Scientist: The target is an NlpC/P60 domain-containing protein from Streptosporangiaceae.

Target sequence: MALMAEASASMKATKSALQQAKAKRAIEVATDHLGDPYVWGATGPAAFDCSGLVQFAWRKAGITLPRTTWSMISAVRKKVSLAHLKPGDLIFTDGGGHVGMYIGHDKVIAAPHTGAVVRIDSLSGYWSSGFFAAVRPEV

Starting binder: MTEEEKRERLRYLLGKYGKKKAIFDKYNIQIMAGPSKRRAKELRRLVREVSAKAKKINDEMVRVEAL

Modelled complex:
Amino acid sequence: MALMAEASASMKATKSALQQAKAKRAIEVATDHLGDPYVWGATGPAAFDCSGLVQFAWRKAGITLPRTTWSMISAVRKKVSLAHLKPGDLIFTDGGGHVGMYIGHDKVIAAPHTGAVVRIDSLSGYWSSGFFAAVRPEV
Amino acid sequence: MTEEEKRERLRYLLGKYGKKKAIFDKYNIQIMAGPSKRRAKELRRLVREVSAKAKKINDEMVRVEAL
């Protein structure tokens, strides 16, 4: 009993550290694409739509996400509240129609819409006002 | 359903999904521009309506993919 509990706790700690490393990698990848154009249906490397950017970034970190925002909400089991966002968390607005990635320090990176580029915006404002859901991709 | 039939169905559904996404983006651009409280409320109502339609199409695509 005690030995099995220690092994389980050690595995959880290892998965948490790996998740954090992959989240850091996904943020680095998305940040490398700042200024790239928004194009509907695009999944990189030259252009992105909102879910295409986060999908591309997490794929480079070794985690495959489904293509659409609602499929991401359904597939990623770890739900997160607005108050408990951590870097790498996916944040969705307005009934789940739009997604960005929280990068820490009250900042969200996203491909926002046609006519814009991948950019960083404040969590306060659009993202928090329109908050629908957040999820934490798991290892 | 044959793999060709599945592929054709998914292409059709993706087209419909894209049309809803375009409508979503039209309203979302206006929300991001910082409108009055009254206009923002109306825009969020409209975008939530189209989001619900887009979600139904997405759910059908997921179902078709699983066949």

Colleague: All structures and outcomes here come from computed predictions, not from measurements of binding.

Scientist: What does V47M, in the binder's second helix, do?

Colleague: It is predicted to bind far better and becomes the incumbent. Like valine, methionine rests against target Asp94, but nearby binder residues gain contacts: Arg44 with target Tyr126 and Gly130, and Arg48 with Asp94. The longer side chain may help seat this helix.

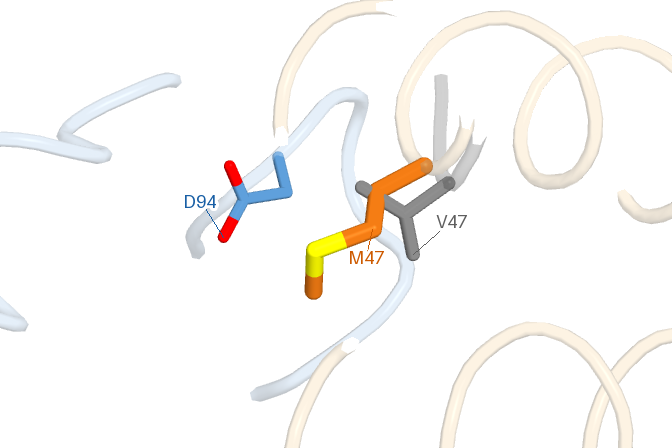
V47M beside target Asp94, with the old side chain gray, the new one orange and target residues blue. In every panel, a dashed line is a polar contact in that particular model; the text follows the consensus of the predictions, so the two can differ.

Scientist: And R44H, a turn away?

Colleague: A weaker binder is expected. Histidine hydrogen-bonds to target Asp94 and Ser129, but gives up arginine's salt bridge to Asp94 and its bond to the Tyr126 backbone. Binder Asn28 also leaves Tyr126, which may add to the cost.

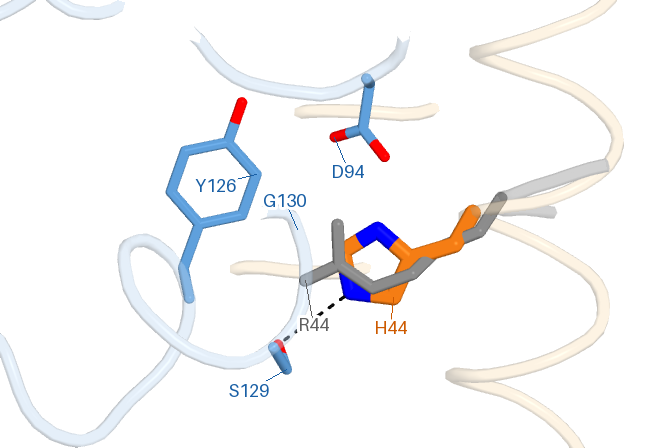
R44H with target Asp94, Tyr126, Ser129 and Gly130.

Scientist: What if R44H comes with F24N and D25V in the first helix?

Colleague: That variant is predicted to bind far worse. It removes the binder's Phe24 ring from target Asp94, Gly97 and His98, but no reliable placement emerges, so the new contacts are unknown and no single change can be blamed.

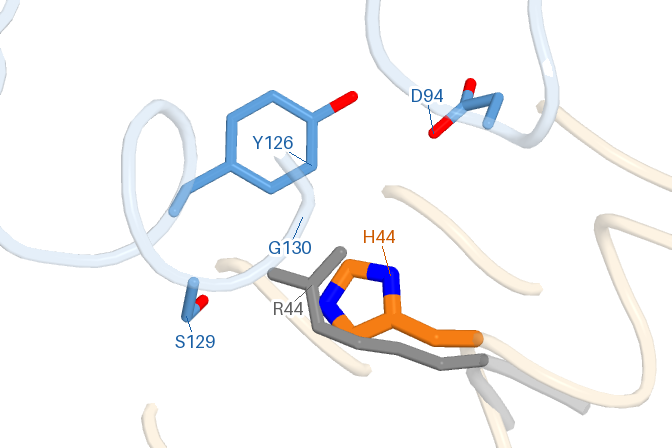
R44H near target Asp94, Tyr126, Ser129 and Gly130.

Scientist: How about F24Y, R44H and M61I?

Colleague: Predicted binding is much worse. Tyrosine keeps the ring's contacts and adds a hydrogen bond to the target's His98 backbone. However, the Arg44 salt bridge goes, as does binder Lys21's bond to target Gly97. Binder position 61 has no lasting contact either way.

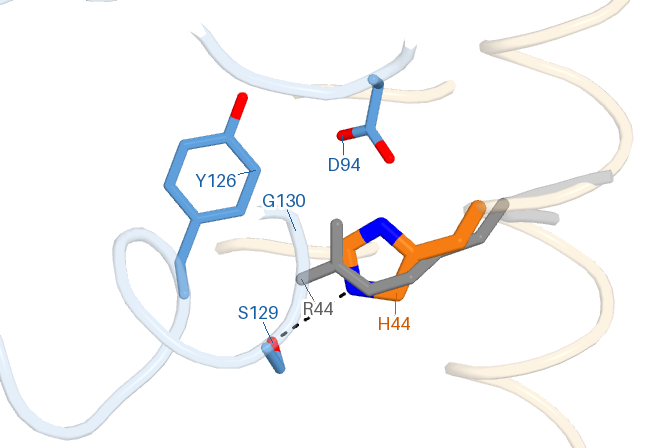
R44H among target Asp94, Tyr126, Ser129 and Gly130.

Scientist: What does K55F do in the second helix?

Colleague: It is expected to make a weaker binder. Both side chains lie against target Trp70, so the contacts don't explain the difference.

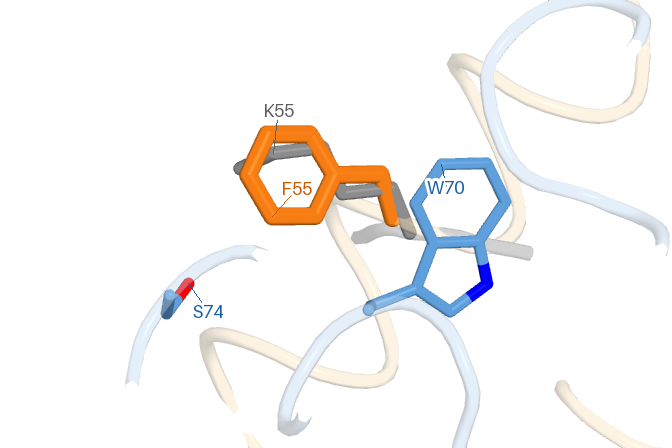
K55F with target Trp70 and Ser74.

Scientist: And N28V, in the first helix?

Colleague: This is predicted to bind worse. Asparagine touches and hydrogen-bonds to target Tyr126, whereas valine meets only His113. It cannot form that side-chain bond and is probably too short to span both rings.

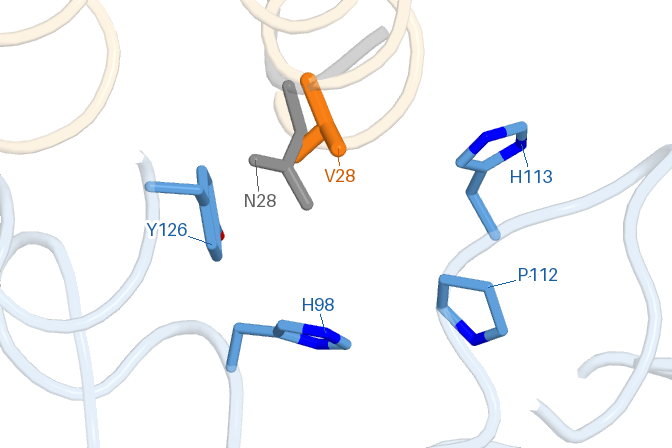
N28V with target His98, Pro112, His113 and Tyr126.

Scientist: How does F24W fare?

Colleague: A far weaker binder is expected. Tryptophan still covers target Asp94, Gly97 and His98, and adds a hydrogen bond to the Asp94 backbone. The larger ring may fit awkwardly, though the contacts show no clear cause.

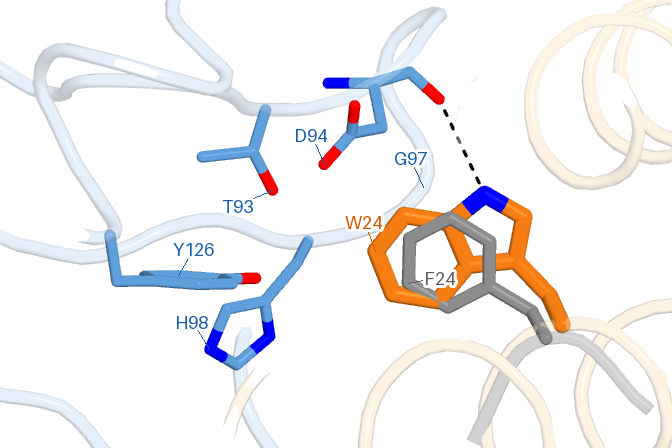
F24W with target Thr93, Asp94, Gly97, His98 and Tyr126.

Scientist: What about N28M?

Colleague: It is predicted to bind better, and joins V47M in the incumbent. Methionine gives up the hydrogen bond to target Tyr126 but lies against His98, His113 and Tyr126 together, suggesting that a long, flexible, nonpolar chain suits these rings. Binder Asp25 also gains hydrogen bonds to target Thr114.

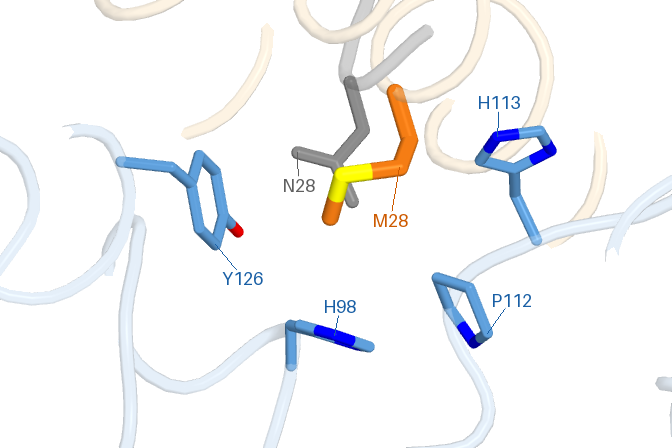
N28M with target His98, Pro112, His113 and Tyr126.

Scientist: And K21M, earlier in that helix?

Colleague: The prediction is far worse binding. Lysine lies against target Trp40 and hydrogen-bonds to the Gly97 backbone. Methionine lacks that amino group and instead touches the target's Lys24, outside the usual site, suggesting that the binder has shifted.

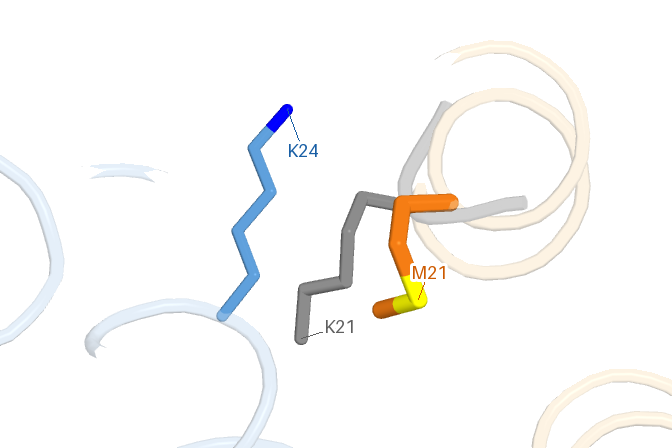
K21M near target Lys24, with the old binder laid onto the new pose.

Scientist: What happens in the trial combining Y17L, K21M and R44H?

Colleague: It is expected to be a stronger binder, and all three changes enter the incumbent. Binder Leu17 keeps tyrosine's contact with target Trp70 but not Thr68. Met21 sits against target Trp40, and His44 hydrogen-bonds to target Asp94 and Ser129. Binder Ser51 gains bonds to the target backbone at Gly95 and Gly97.

K21M and R44H are each unfavorable alone in earlier incumbents, so their effects seem to depend on context. No trial isolates Y17L, so the credit belongs to the combination.

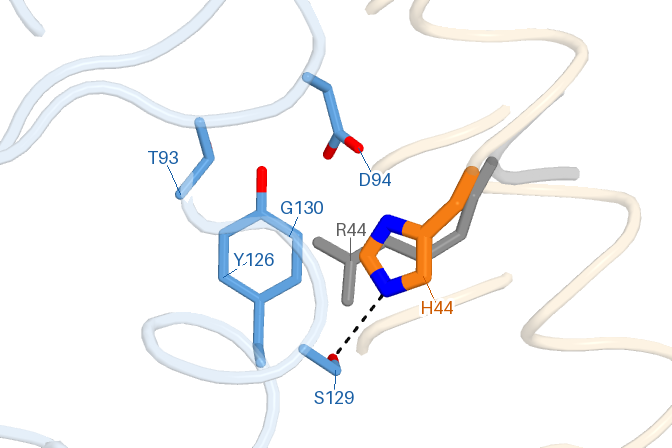
R44H with target Thr93, Asp94, Tyr126, Ser129 and Gly130.

Scientist: What does M32F do, at the end of the first helix?

Colleague: Predicted binding is about the same, so the incumbent stays. Phenylalanine keeps methionine's contacts with target His113 and Tyr126 and adds Pro112 and Arg119, with no evident benefit.

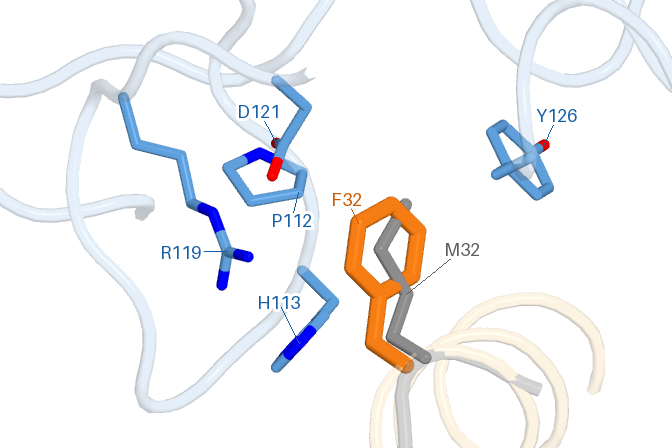
M32F with target Pro112, His113, Arg119, Asp121 and Tyr126.

Scientist: And M47V, S51D and N58D, all in the second helix?

Colleague: Together they are predicted to bind worse. In the incumbent, these positions meet the target's Asp94 loop, Thr68 and Trp70. Now the binder sits differently, with Val47 against target Glu28 and both aspartates forming salt bridges to target Arg25. Negative charge may be unwelcome near Asp94 and the loop's carbonyls, though the three effects can't be separated.

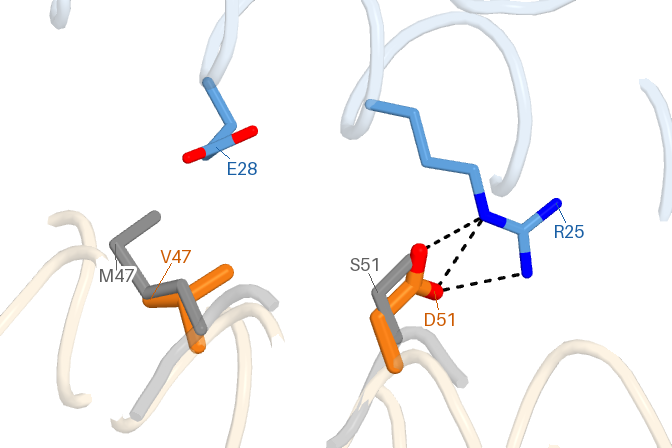
S51D and M47V near target Arg25 and Glu28, with the old binder laid onto the new pose.

Scientist: How about M32Y?

Colleague: It is expected to bind about as well as the incumbent, which keeps Met32. Beyond target His113 and Tyr126, tyrosine reaches Pro112 and Arg119 and hydrogen-bonds to Asp121. That bond may merely replace one with water.

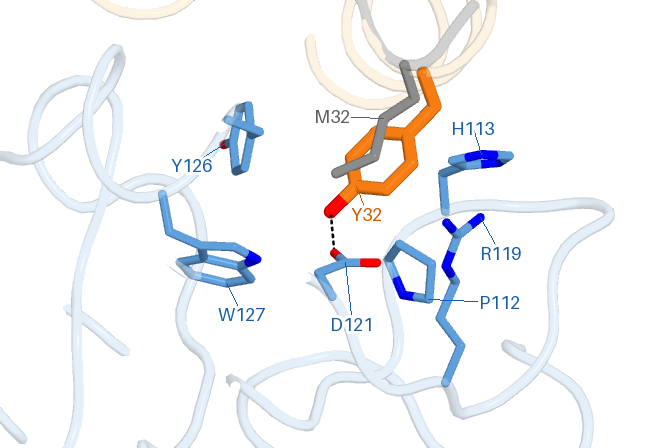
M32Y with target Pro112, His113, Arg119, Asp121, Tyr126 and Trp127.

Scientist: What do R11A, M32F and S51N do together?

Colleague: They are expected to give a weaker binder. Binder position 11 makes no consistent contact, and Phe32 sits as before. Asn51 keeps serine's bonds to target Gly95 and Gly97, but trades the Asp94 backbone for Trp70. Since M32F alone is neutral, S51N is a plausible cause, though R11A isn't excluded.

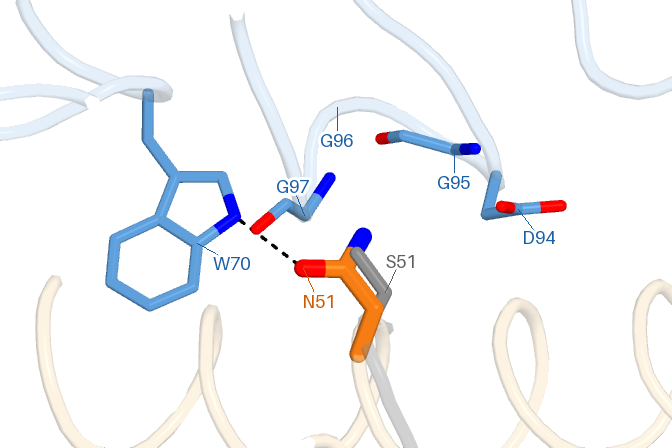
S51N with target Trp70, Asp94, Gly95, Gly96 and Gly97.

Scientist: And L17F, in the first helix?

Colleague: Predicted binding is essentially unchanged, and Leu17 stays. Phenylalanine touches target Trp40 as well as Trp70, but binder Ser51 loses its bond to target Gly95, and binder Asn58 its packing against target Thr68. Gains and losses may cancel.

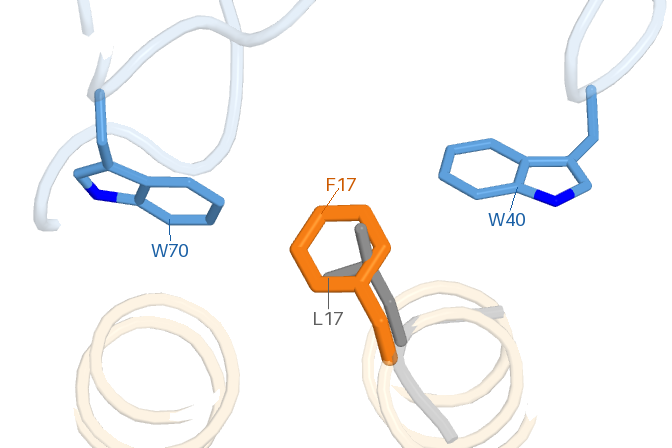
L17F with target Trp40 and Trp70.

Scientist: What about L17W, H44Y and R48K?

Colleague: This variant is predicted to bind far worse. In the incumbent, Leu17 meets target Trp70, while His44 and Arg48 meet target Asp94. Larger rings might crowd these spots, but the variant's placement is too uncertain to tell.

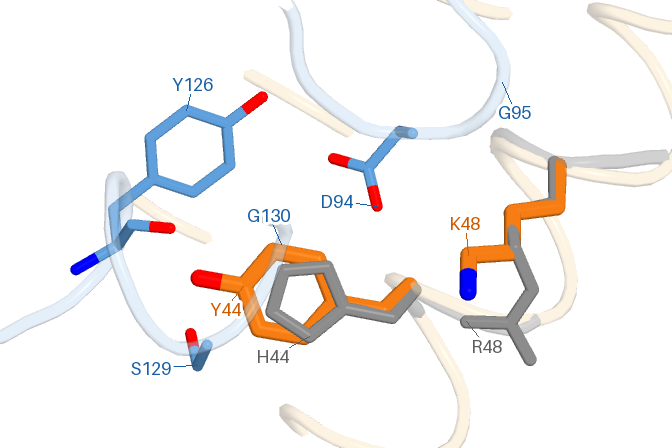
H44Y and R48K laid onto the earlier design's pose, with target Asp94, Gly95, Tyr126, Ser129 and Gly130.

Scientist: And D25H, M28F and H44S?

Colleague: A much weaker binder is expected. The changes replace the side chains that engage target Thr114, the rings around His113, and Asp94 with Ser129. Without a trustworthy model of the complex, it is unclear which matters most.

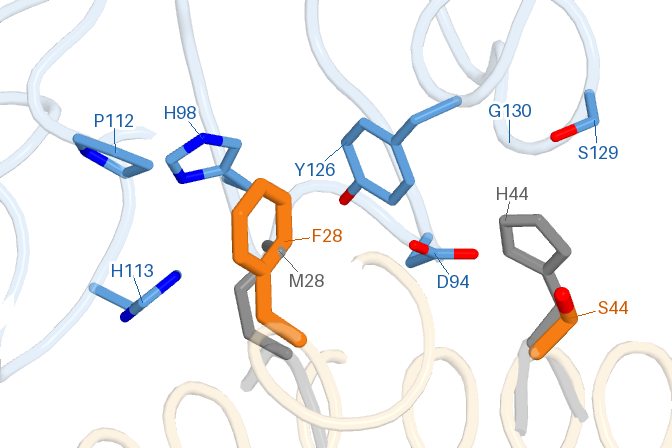
M28F and H44S laid onto the earlier design's pose, with target Asp94, His98, Pro112, His113, Tyr126, Ser129 and Gly130.

Scientist: Which design ranks best overall?

Colleague: The one carrying Y17L, K21M, N28M, R44H and V47M, which is predicted to bind far better than the start.

Its sequence: MTEEEKRERLRYLLGKLGKKMAIFDKYMIQIMAGPSKRRAKELHRLMREVSAKAKKINDEMVRVEAL

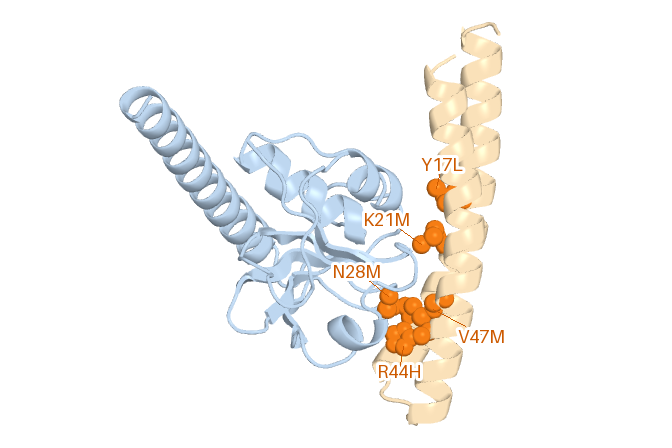
The whole final complex, target pale blue and binder pale orange, with side chains that differ from the start as orange spheres.

Scientist: So what does this target want from a binder?

Colleague: On the first helix, the predictions favor a largely nonpolar face: Leu17 against target Trp70, Met21 against target Trp40, Phe24 over target Asp94, Gly97 and His98, and Met28 spanning target His98, His113 and Tyr126. Binder Asp25 adds hydrogen bonds to target Thr114. Phenylalanine at 17, or phenylalanine or tyrosine at 32, is tolerated without gain.

On the second helix, they favor Met47 and His44 beside target Asp94, a small Ser51 bonding to that loop's backbone, and Lys55 and Asn58 by target Trp70. Met21 and His44 come out ahead only together with Leu17.

They disfavor tryptophan at 24, valine at 28 and phenylalanine at 55, along with every combination tried that replaces the binder's Phe24 or Ser51, even when it adds contacts.